# Mutating a nanobody against a Streptomyces DUF7674 protein

The nanobody covers a mostly helical surface on its target, a DUF7674 domain-containing protein from Streptomyces. The surface is distinctly acidic, with glutamates and aspartates set among asparagines, a histidine and a few nonpolar side chains.

Target sequence: MGEDIRFVEELVARIPEFGELYENHVFNMGGEALPHVFFGDVTHATVDSYLGTDPDAPDWRATLRFLEEQFERQVTEITEVIVTSFLDHLPFRGEPGHGIVEHLGPLMARKYRELRPTG

Starting nanobody: AVQLQASGGGFVQPGGSLRLSCAASGFTIKYRNMGWFRQAPGKEREFVSAIIGMRANTYYADSVKGRFTISRDNSKNTVYLQMNSLRAEDTATYYCARLPPGVLRRFRLAGSYDVWGQGTQVTVSS

A model of the two together, with the target as the first chain:
């Protein structure tokens, strides 16, 4: 089992509110998780939680905390999912939910600034 | 209070079209699994179509593939069933429903759904 798959499964175990998203993803993908694709859903749900548009969405603060913890491990398969499928999918400046960027942990915030130098 | 309200039924000639609507209140349909079922008099409620999750993957009963299209408008919190090329055998009361977490493998089974709308009648007759 790849580190990226284990990372996704740990997210769901720690934040059970991701369970429905995960079940739907695995079903739609033919029985296997695709971490980069799943994290598109994670990002959308996280931003919706930040904006308060769905009270049943997984808690965005807990999600950001978990992601920072995992980023800190410096496992390439994990950091690539976070960078390319979460950070790079966050709302751009001027879009609803961009304010979530101010709540990134220090490692993710540094990486975010590298991805988007102008904000 | 979680509610579903189906509408848009009517009388139509064979070959005609109708669009059914299912407005949700009390929950956000964007992340949810929703289905359409139908029931003719004296028959069991049968699966018609489903839309699964945020990515809106769609599934259809064989009898309606190519003729019916399920879709979703998140801004109106509403699921639609576009029914084209209608036939007499499509005559039924149509119901929308929500599938709860944990039972996705059984999405074709009416008994797996936890919230049901009131039906809307579709009658296809010459």
């Amino acid at each position: 089992m790849g580190e990226d798959i284990r990372f996704v499964e740990e997210l769901v175990a720690r934040i059970p509110e991701f369970g429905e998203l995960y079940e739907n993803h695995v079903f739609n993908m033919g029985g296997e998780a695709l971490p980069h694709v799943f994290f598109g859903d994670v990002t959308h749900a996280t931003v919706d939680s930040y904006l308060g548009t769905d009270p049943d969405a997984p808690d965005w603060r807990a999600t950001l905390r978990f992601l920072e913890e995992q980023f800190e491990r410096q496992v390439t398969e994990i950091t690539e999912v976070i960078v390319t499928s979460f950070l790079d999918h966050l709302p751009f400046r001027g879009e609803p939910g961009h304010g979530i960027v101010e709540h990134l942990g220090p490692l993710m915030a540094r990486k975010y600034r590298e991805l988007r130098p102008t904000g | 209070a979680v509610q579903l309200q189906a509408s848009g039924g009517g009388f139509v000639q064979p070959g005609g079209s109708l669009r059914l609507s299912c407005a949700a209140s009390g929950f956000t349909i964007k992340y949810r699994n929703m289905g359409w079922f139908r029931q003719a008099p004296g028959k069991e409620r049968e699966f018609v179509s489903a839309i699964i999750g945020m990515r809106a993957n769609t599934y259809y009963a064989d009898s309606v593939k190519g003729r019916f299209t399920i879709s979703r408008d998140n801004s109106k919190n509403t699921v639609y069933l576009q029914m084209n090329s209608l036939r007499a055998e499509d005559t039924a009361t149509y119901y929308c429903a929500r599938l709860p977490p944990g039972v996705l493998r059984r999405f074709r089974l009416a008994g797996s759904y936890d919230v049901w709308g009131q039906g809307t009648q579709v009658t296809v007759s010459s």

Every structure and outcome here is computed, with nothing measured at the bench. Residues are numbered sequentially along each chain, without an antibody numbering scheme. Each mutant is made from the best design so far, the incumbent, and compared with it.

## p.Arg55Tyr with p.Asn57Pro

Both mutations fall in the binder's CDR2. Arg55 lies against target Asp41, forms a salt bridge with it, and hydrogen-bonds to the backbone of target Val37. Binder Asn57 rests on target Asn28 and hydrogen-bonds to it.

If both mutations are made, the nanobody is predicted to bind the target less well. The mutant cannot be placed reliably, so its contacts are unknown. Tyrosine has no positive charge and proline has no side-chain amide, but this pair alone cannot tell us which loss matters. The starting design remains the incumbent.

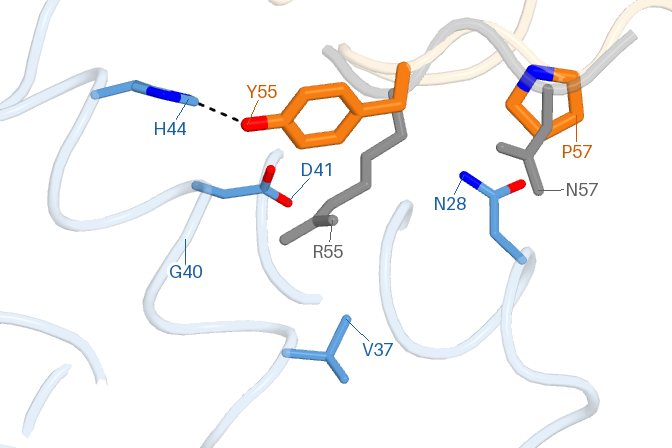
The p.Arg55Tyr and p.Asn57Pro mutations, with old side chains in gray, new ones in orange, and target Asn28, Val37, Gly40, Asp41 and His44 in blue. Only one of the repeated predictions is pictured each time, with dashes for its possible hydrogen bonds; the text counts only contacts that most of the models share.

## p.Tyr31Asn

Binder Tyr31, in CDR1, fits against target Leu21, Ala45 and Asp54 and hydrogen-bonds to Asp48.

In the prediction, p.Tyr31Asn looks like a far worse binder than the incumbent, and it is dropped. No dependable picture of the complex emerges. Asparagine can still form hydrogen bonds, but it is probably too short to reach Asp48 and too small to fill the space the ring leaves.

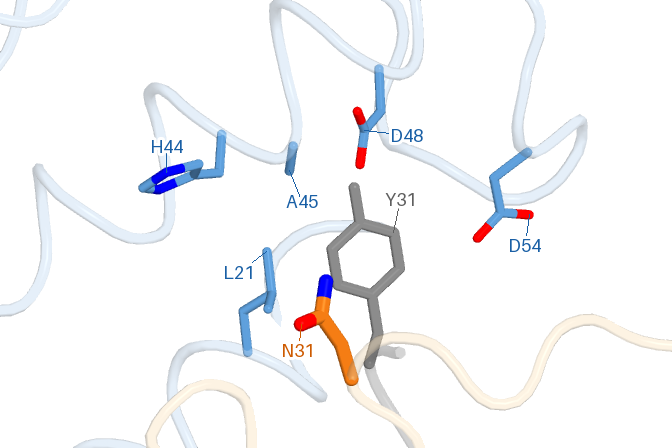
The p.Tyr31Asn mutant laid onto the earlier design's pose, beside target Leu21, His44, Ala45, Asp48 and Asp54.

## p.Arg55Tyr alone

Here binder Arg55, the partner of target Asp41 and Val37, becomes tyrosine while Asn57 stays as it is.

Where p.Arg55Tyr is made, predicted affinity slips, so the incumbent stands. The binding geometry is again uncertain. Tyrosine is evidently enough to do harm without the proline, most likely because a neutral ring cannot replace the charge pairing with Asp41.

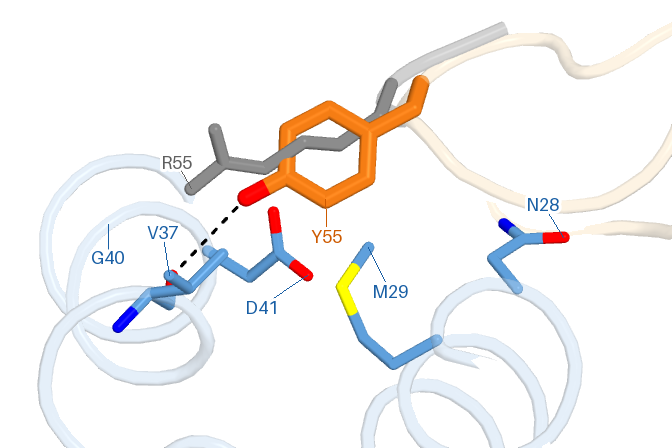
The p.Arg55Tyr site with target Asn28, Met29, Val37, Gly40 and Asp41.

## p.Leu99Ile

Binder Leu99, in CDR3, only grazes target Glu20. Isoleucine has the same atoms but branches closer to the backbone.

The predicted outcome for p.Leu99Ile is a large loss of affinity, and leucine stays. There is no trustworthy model of this complex, and so slight an original contact does not explain the result. One possibility is that leucine supports the shape of CDR3 in a way the beta-branched isomer cannot.

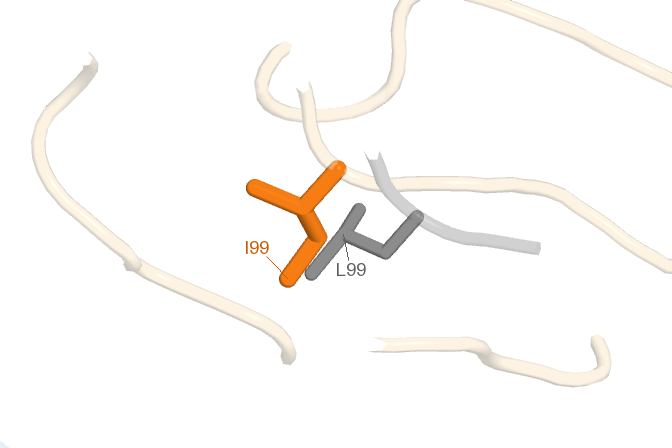
The p.Leu99Ile site, with no target residue near enough to be drawn.

## p.Ile52Gln

Binder Ile52, in CDR2, sets its hydrocarbon side chain against target Asn24.

The p.Ile52Gln mutant is computed to be a much weaker binder than the incumbent and is set aside. Its position on the target is unresolved. An amide beside an asparagine sounds agreeable, but the result suggests that compact nonpolar packing is worth more here than a possible hydrogen bond from a longer, flexible side chain.

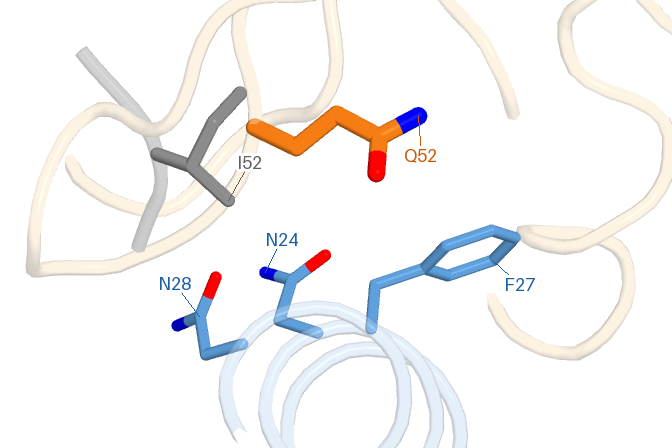
The p.Ile52Gln site with target Asn24, Phe27 and Asn28.

## p.Gly102Tyr

Binder Gly102, in CDR3, hydrogen-bonds through its backbone to target Glu23. Tyrosine adds a large ring to this part of the loop.

For p.Gly102Tyr, the model expects binding to fall sharply, and the incumbent is unchanged. No convincing bound arrangement is found. The ring may crowd its surroundings, or the loop may need a backbone conformation that glycine adopts most easily.

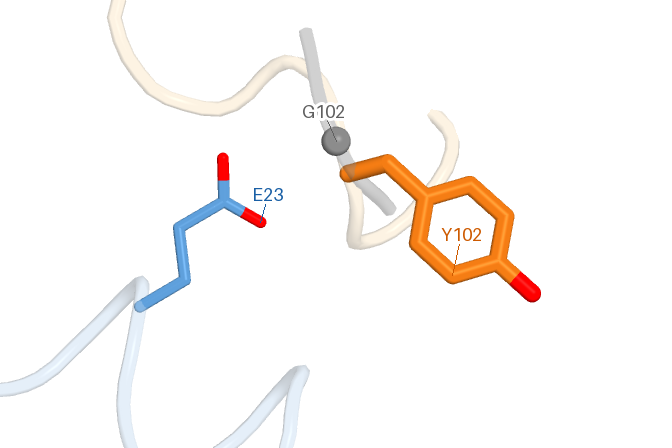
The p.Gly102Tyr mutant laid onto the earlier design's pose, near target Glu23.

## p.Gly102Lys

The same binder glycine now becomes lysine, placing a positive charge near its backbone bond to target Glu23.

If p.Gly102Lys is made, the nanobody is expected to bind less well, though the loss is smaller than with tyrosine. The complex is too uncertain to show whether a salt bridge forms. Any attraction to Glu23 apparently fails to repay the cost of replacing glycine, which is retained.

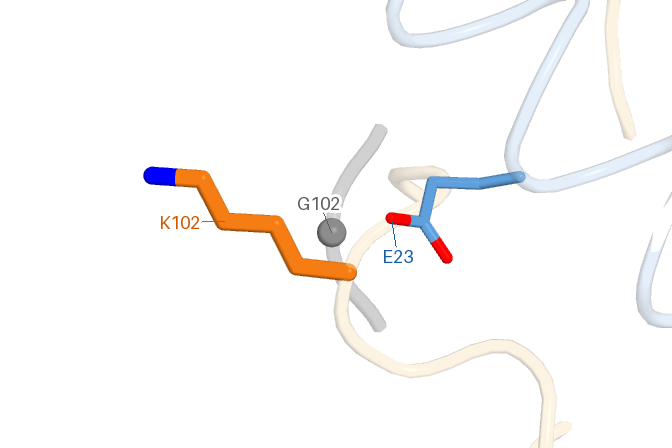
The p.Gly102Lys site with target Glu23.

## p.Gly102Ser

Serine adds only a small polar side chain at binder Gly102, beside that same backbone contact with target Glu23.

As modelled, p.Gly102Ser looks like a worse binder than the incumbent and is not kept. Its contacts cannot be assigned with confidence. With aromatic, charged and small replacements all losing, the likeliest reading is that the loop depends on glycine's backbone freedom or lack of a side chain, and that a bulky ring adds to the penalty.

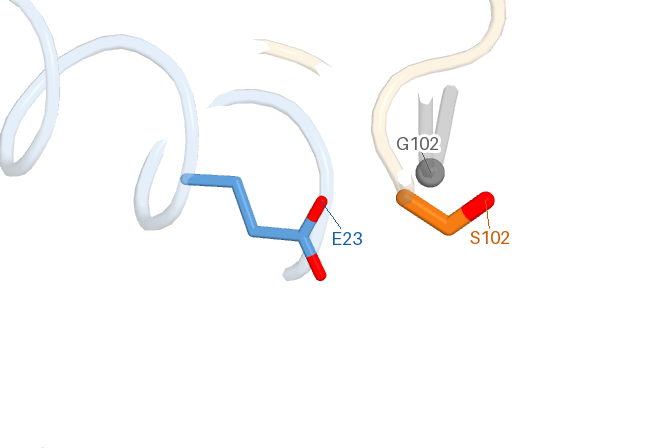
The p.Gly102Ser site with target Glu23.

## p.Tyr59Trp

Binder Tyr59, in CDR2, leans on target Phe27 and hydrogen-bonds to Asn28.

Where p.Tyr59Trp is made, computed affinity climbs, and this mutant becomes the incumbent. Trp59 keeps the contact with Phe27 but loses the hydrogen bond. That bond therefore seems dispensable, and nonpolar contact with the phenylalanine is probably what this position chiefly contributes.

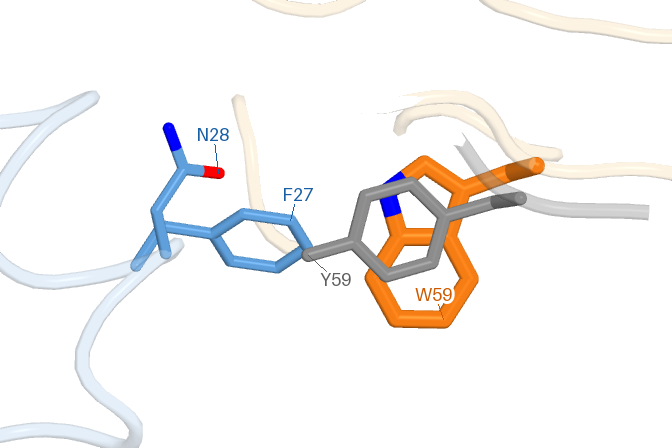
The p.Tyr59Trp site with target Phe27 and Asn28.

## p.Gly53Ser

In the incumbent, which now carries Trp59, CDR2 residue Gly53 makes only glancing contact with target Asn24.

The prediction for p.Gly53Ser is a loss of affinity, so glycine stays. Ser53 settles against Asn24 and hydrogen-bonds to it, but binder Arg55 loses its close packing with target Asp41. The added side chain may shift CDR2, gaining a local bond at the expense of a more valuable fit nearby.

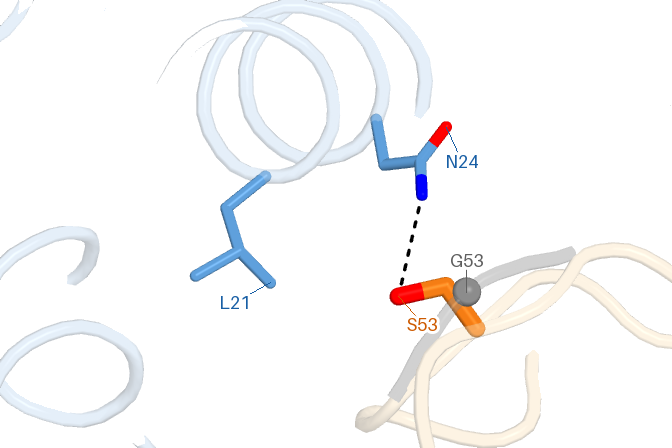
The p.Gly53Ser site with target Leu21 and Asn24.

## p.Arg55Tyr on the Trp59 background

Tyrosine again replaces binder Arg55, which in this incumbent still engages target Asp41 and the Val37 backbone.

This mutant is predicted to be a far weaker binder than the incumbent and is discarded. It has no well-defined placement on the target. Trp59 does not appear to compensate for losing the arginine's charge and hydrogen bonding.

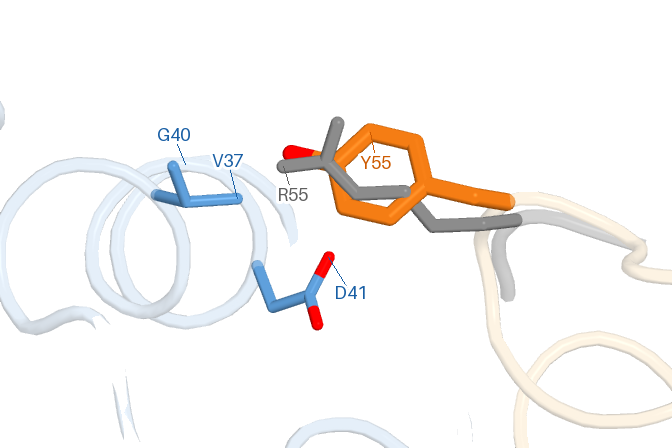
The p.Arg55Tyr site with target Val37, Gly40 and Asp41.

## p.Ile52His with p.Gly102Lys

Binder Ile52 now touches target Phe27 as well as Asn24, while binder Gly102 keeps its backbone bond to target Glu23.

For this pair, the model expects binding to fall steeply, and neither mutation is carried forward. The new contacts cannot be read reliably. Lysine at 102 was already unfavorable in the starting design, and a polar histidine ring may spoil the packing at 52, but its share of the loss cannot be separated out.

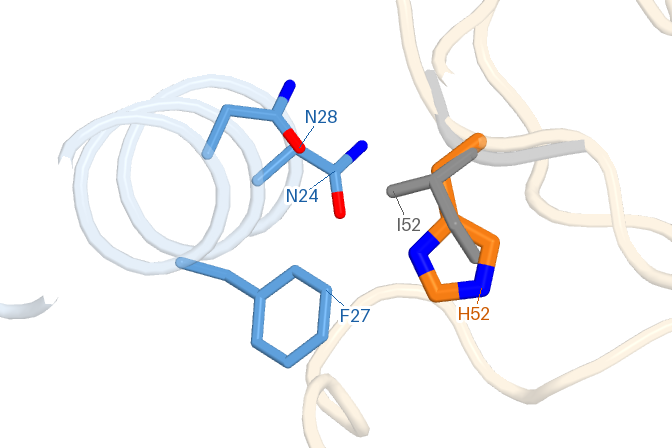
The p.Ile52His site, with the mutant laid onto the earlier design's pose, beside target Asn24, Phe27 and Asn28.

## p.Leu104Lys

Binder Leu104, in CDR3, nestles among target Glu23, Asn24 and Phe27, and its backbone hydrogen-bonds to Glu23.

If p.Leu104Lys is made, the nanobody is predicted to bind far less well, so leucine is retained. No secure binding mode emerges. Lysine probably puts a charge where the leucine made close nonpolar contact, a cost that the target's acidity need not offset.

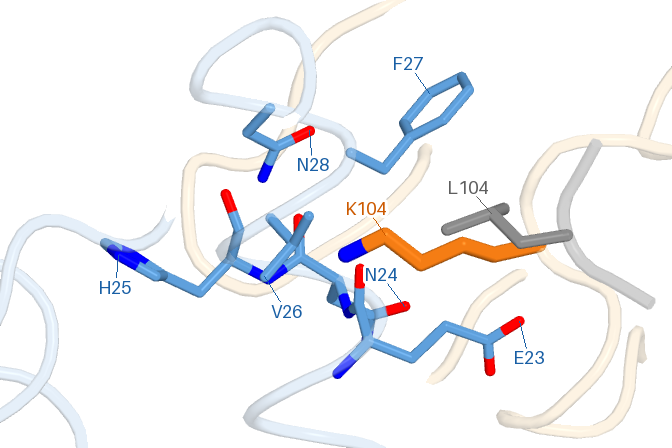
The p.Leu104Lys mutant laid onto the earlier design's pose, with target residues Glu23 through Asn28.

## p.Arg32Lys with p.Trp59Ile

Binder Arg32, in CDR1, forms salt bridges with target Glu20 and Asp56. Binder Trp59 lies against target Phe27.

In the computed comparison, the double mutant looks like a better binder than the incumbent and takes its place. Lys32 keeps the bridge to Glu20 but gives up Asp56, and Ile59 still meets Phe27. Neither mutation is tested alone, so neither can claim the gain. Together they suggest that the interface can do without both the Asp56 bridge and an aromatic ring at 59.

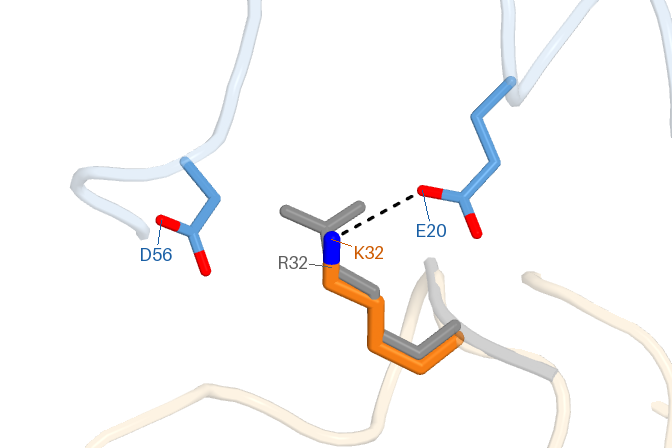
The p.Arg32Lys site with target Glu20 and Asp56.

## p.Met54Leu

With Lys32 and Ile59 in place, binder Met54 in CDR2 sits against target Asp41 and His44.

Where p.Met54Leu is made, predicted affinity rises, giving a new incumbent. Leu54 preserves those contacts and also reaches target Leu21. Its branched, less flexible side chain plausibly fills this space more snugly than methionine does.

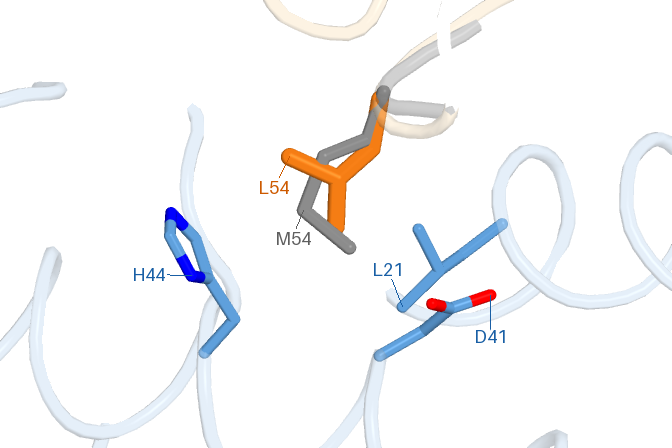
The p.Met54Leu site with target Leu21, Asp41 and His44.

## p.Asn57Pro alone

Binder Asn57 still touches target Asn28 and hydrogen-bonds to it. This time proline replaces it with Arg55 intact.

For p.Asn57Pro, the model expects binding to hold about level, and the incumbent stays. Pro57 remains against Asn28 without the hydrogen bond, and binder Tyr31 loses contact with target Asp54. Either these interactions matter little or proline's rigidity offsets their loss. This fits p.Arg55Tyr being the harmful half of the earlier pair, although the background has since changed.

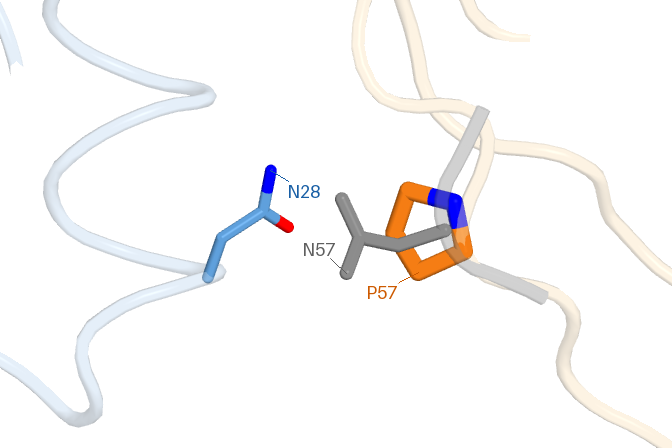
The p.Asn57Pro site with target Asn28.

## The best design: p.Arg32Lys, p.Met54Leu and p.Tyr59Ile

The best design carries Lys32, Leu54 and Ile59, the last reached by way of tryptophan. It is predicted to bind far better than the starting nanobody, and its interface is modelled with confidence.

Final nanobody: AVQLQASGGGFVQPGGSLRLSCAASGFTIKYKNMGWFRQAPGKEREFVSAIIGLRANTIYADSVKGRFTISRDNSKNTVYLQMNSLRAEDTATYYCARLPPGVLRRFRLAGSYDVWGQGTQVTVSS

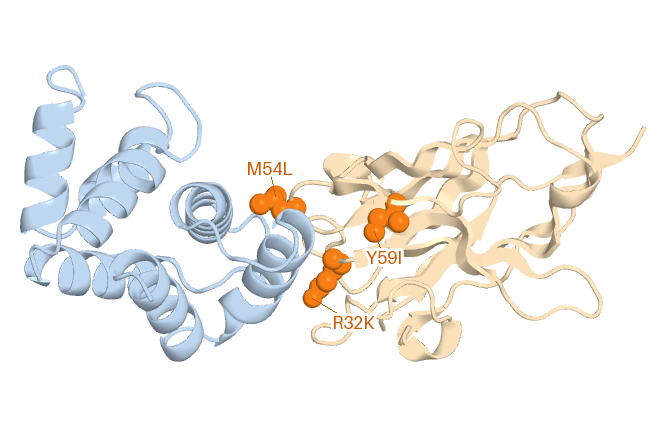
The whole final complex, with the target in pale blue, the binder in pale orange, and the side chains that differ from the start as orange spheres.

## What this target wants from a binder

The predictions favor positive charges placed against particular target carboxylates: binder Arg55 at Asp41, Lys32 at Glu20, and Lys30 at Asp48, although Lys30 is never varied. They also favor the long aromatic reach of binder Tyr31, which covers target Leu21 and Ala45 while bonding to Asp48.

Alongside these, the predictions favor well-fitted nonpolar side chains. Binder Ile52, Ile59, Leu104 and Phe107 gather around target Phe27, and binder Leu54 fits against target Leu21, Asp41 and His44. Hydrogen bonds to target Asn28 appear more negotiable.

The mutations to avoid, on these predictions, are those that trade Arg55 for a neutral ring, shorten Tyr31, or put polar or charged groups at binder positions 52 and 104. Binder Gly53, Leu99 and Gly102 are also best left alone, probably because they let the loops hold the shapes that bring their neighbors onto the target.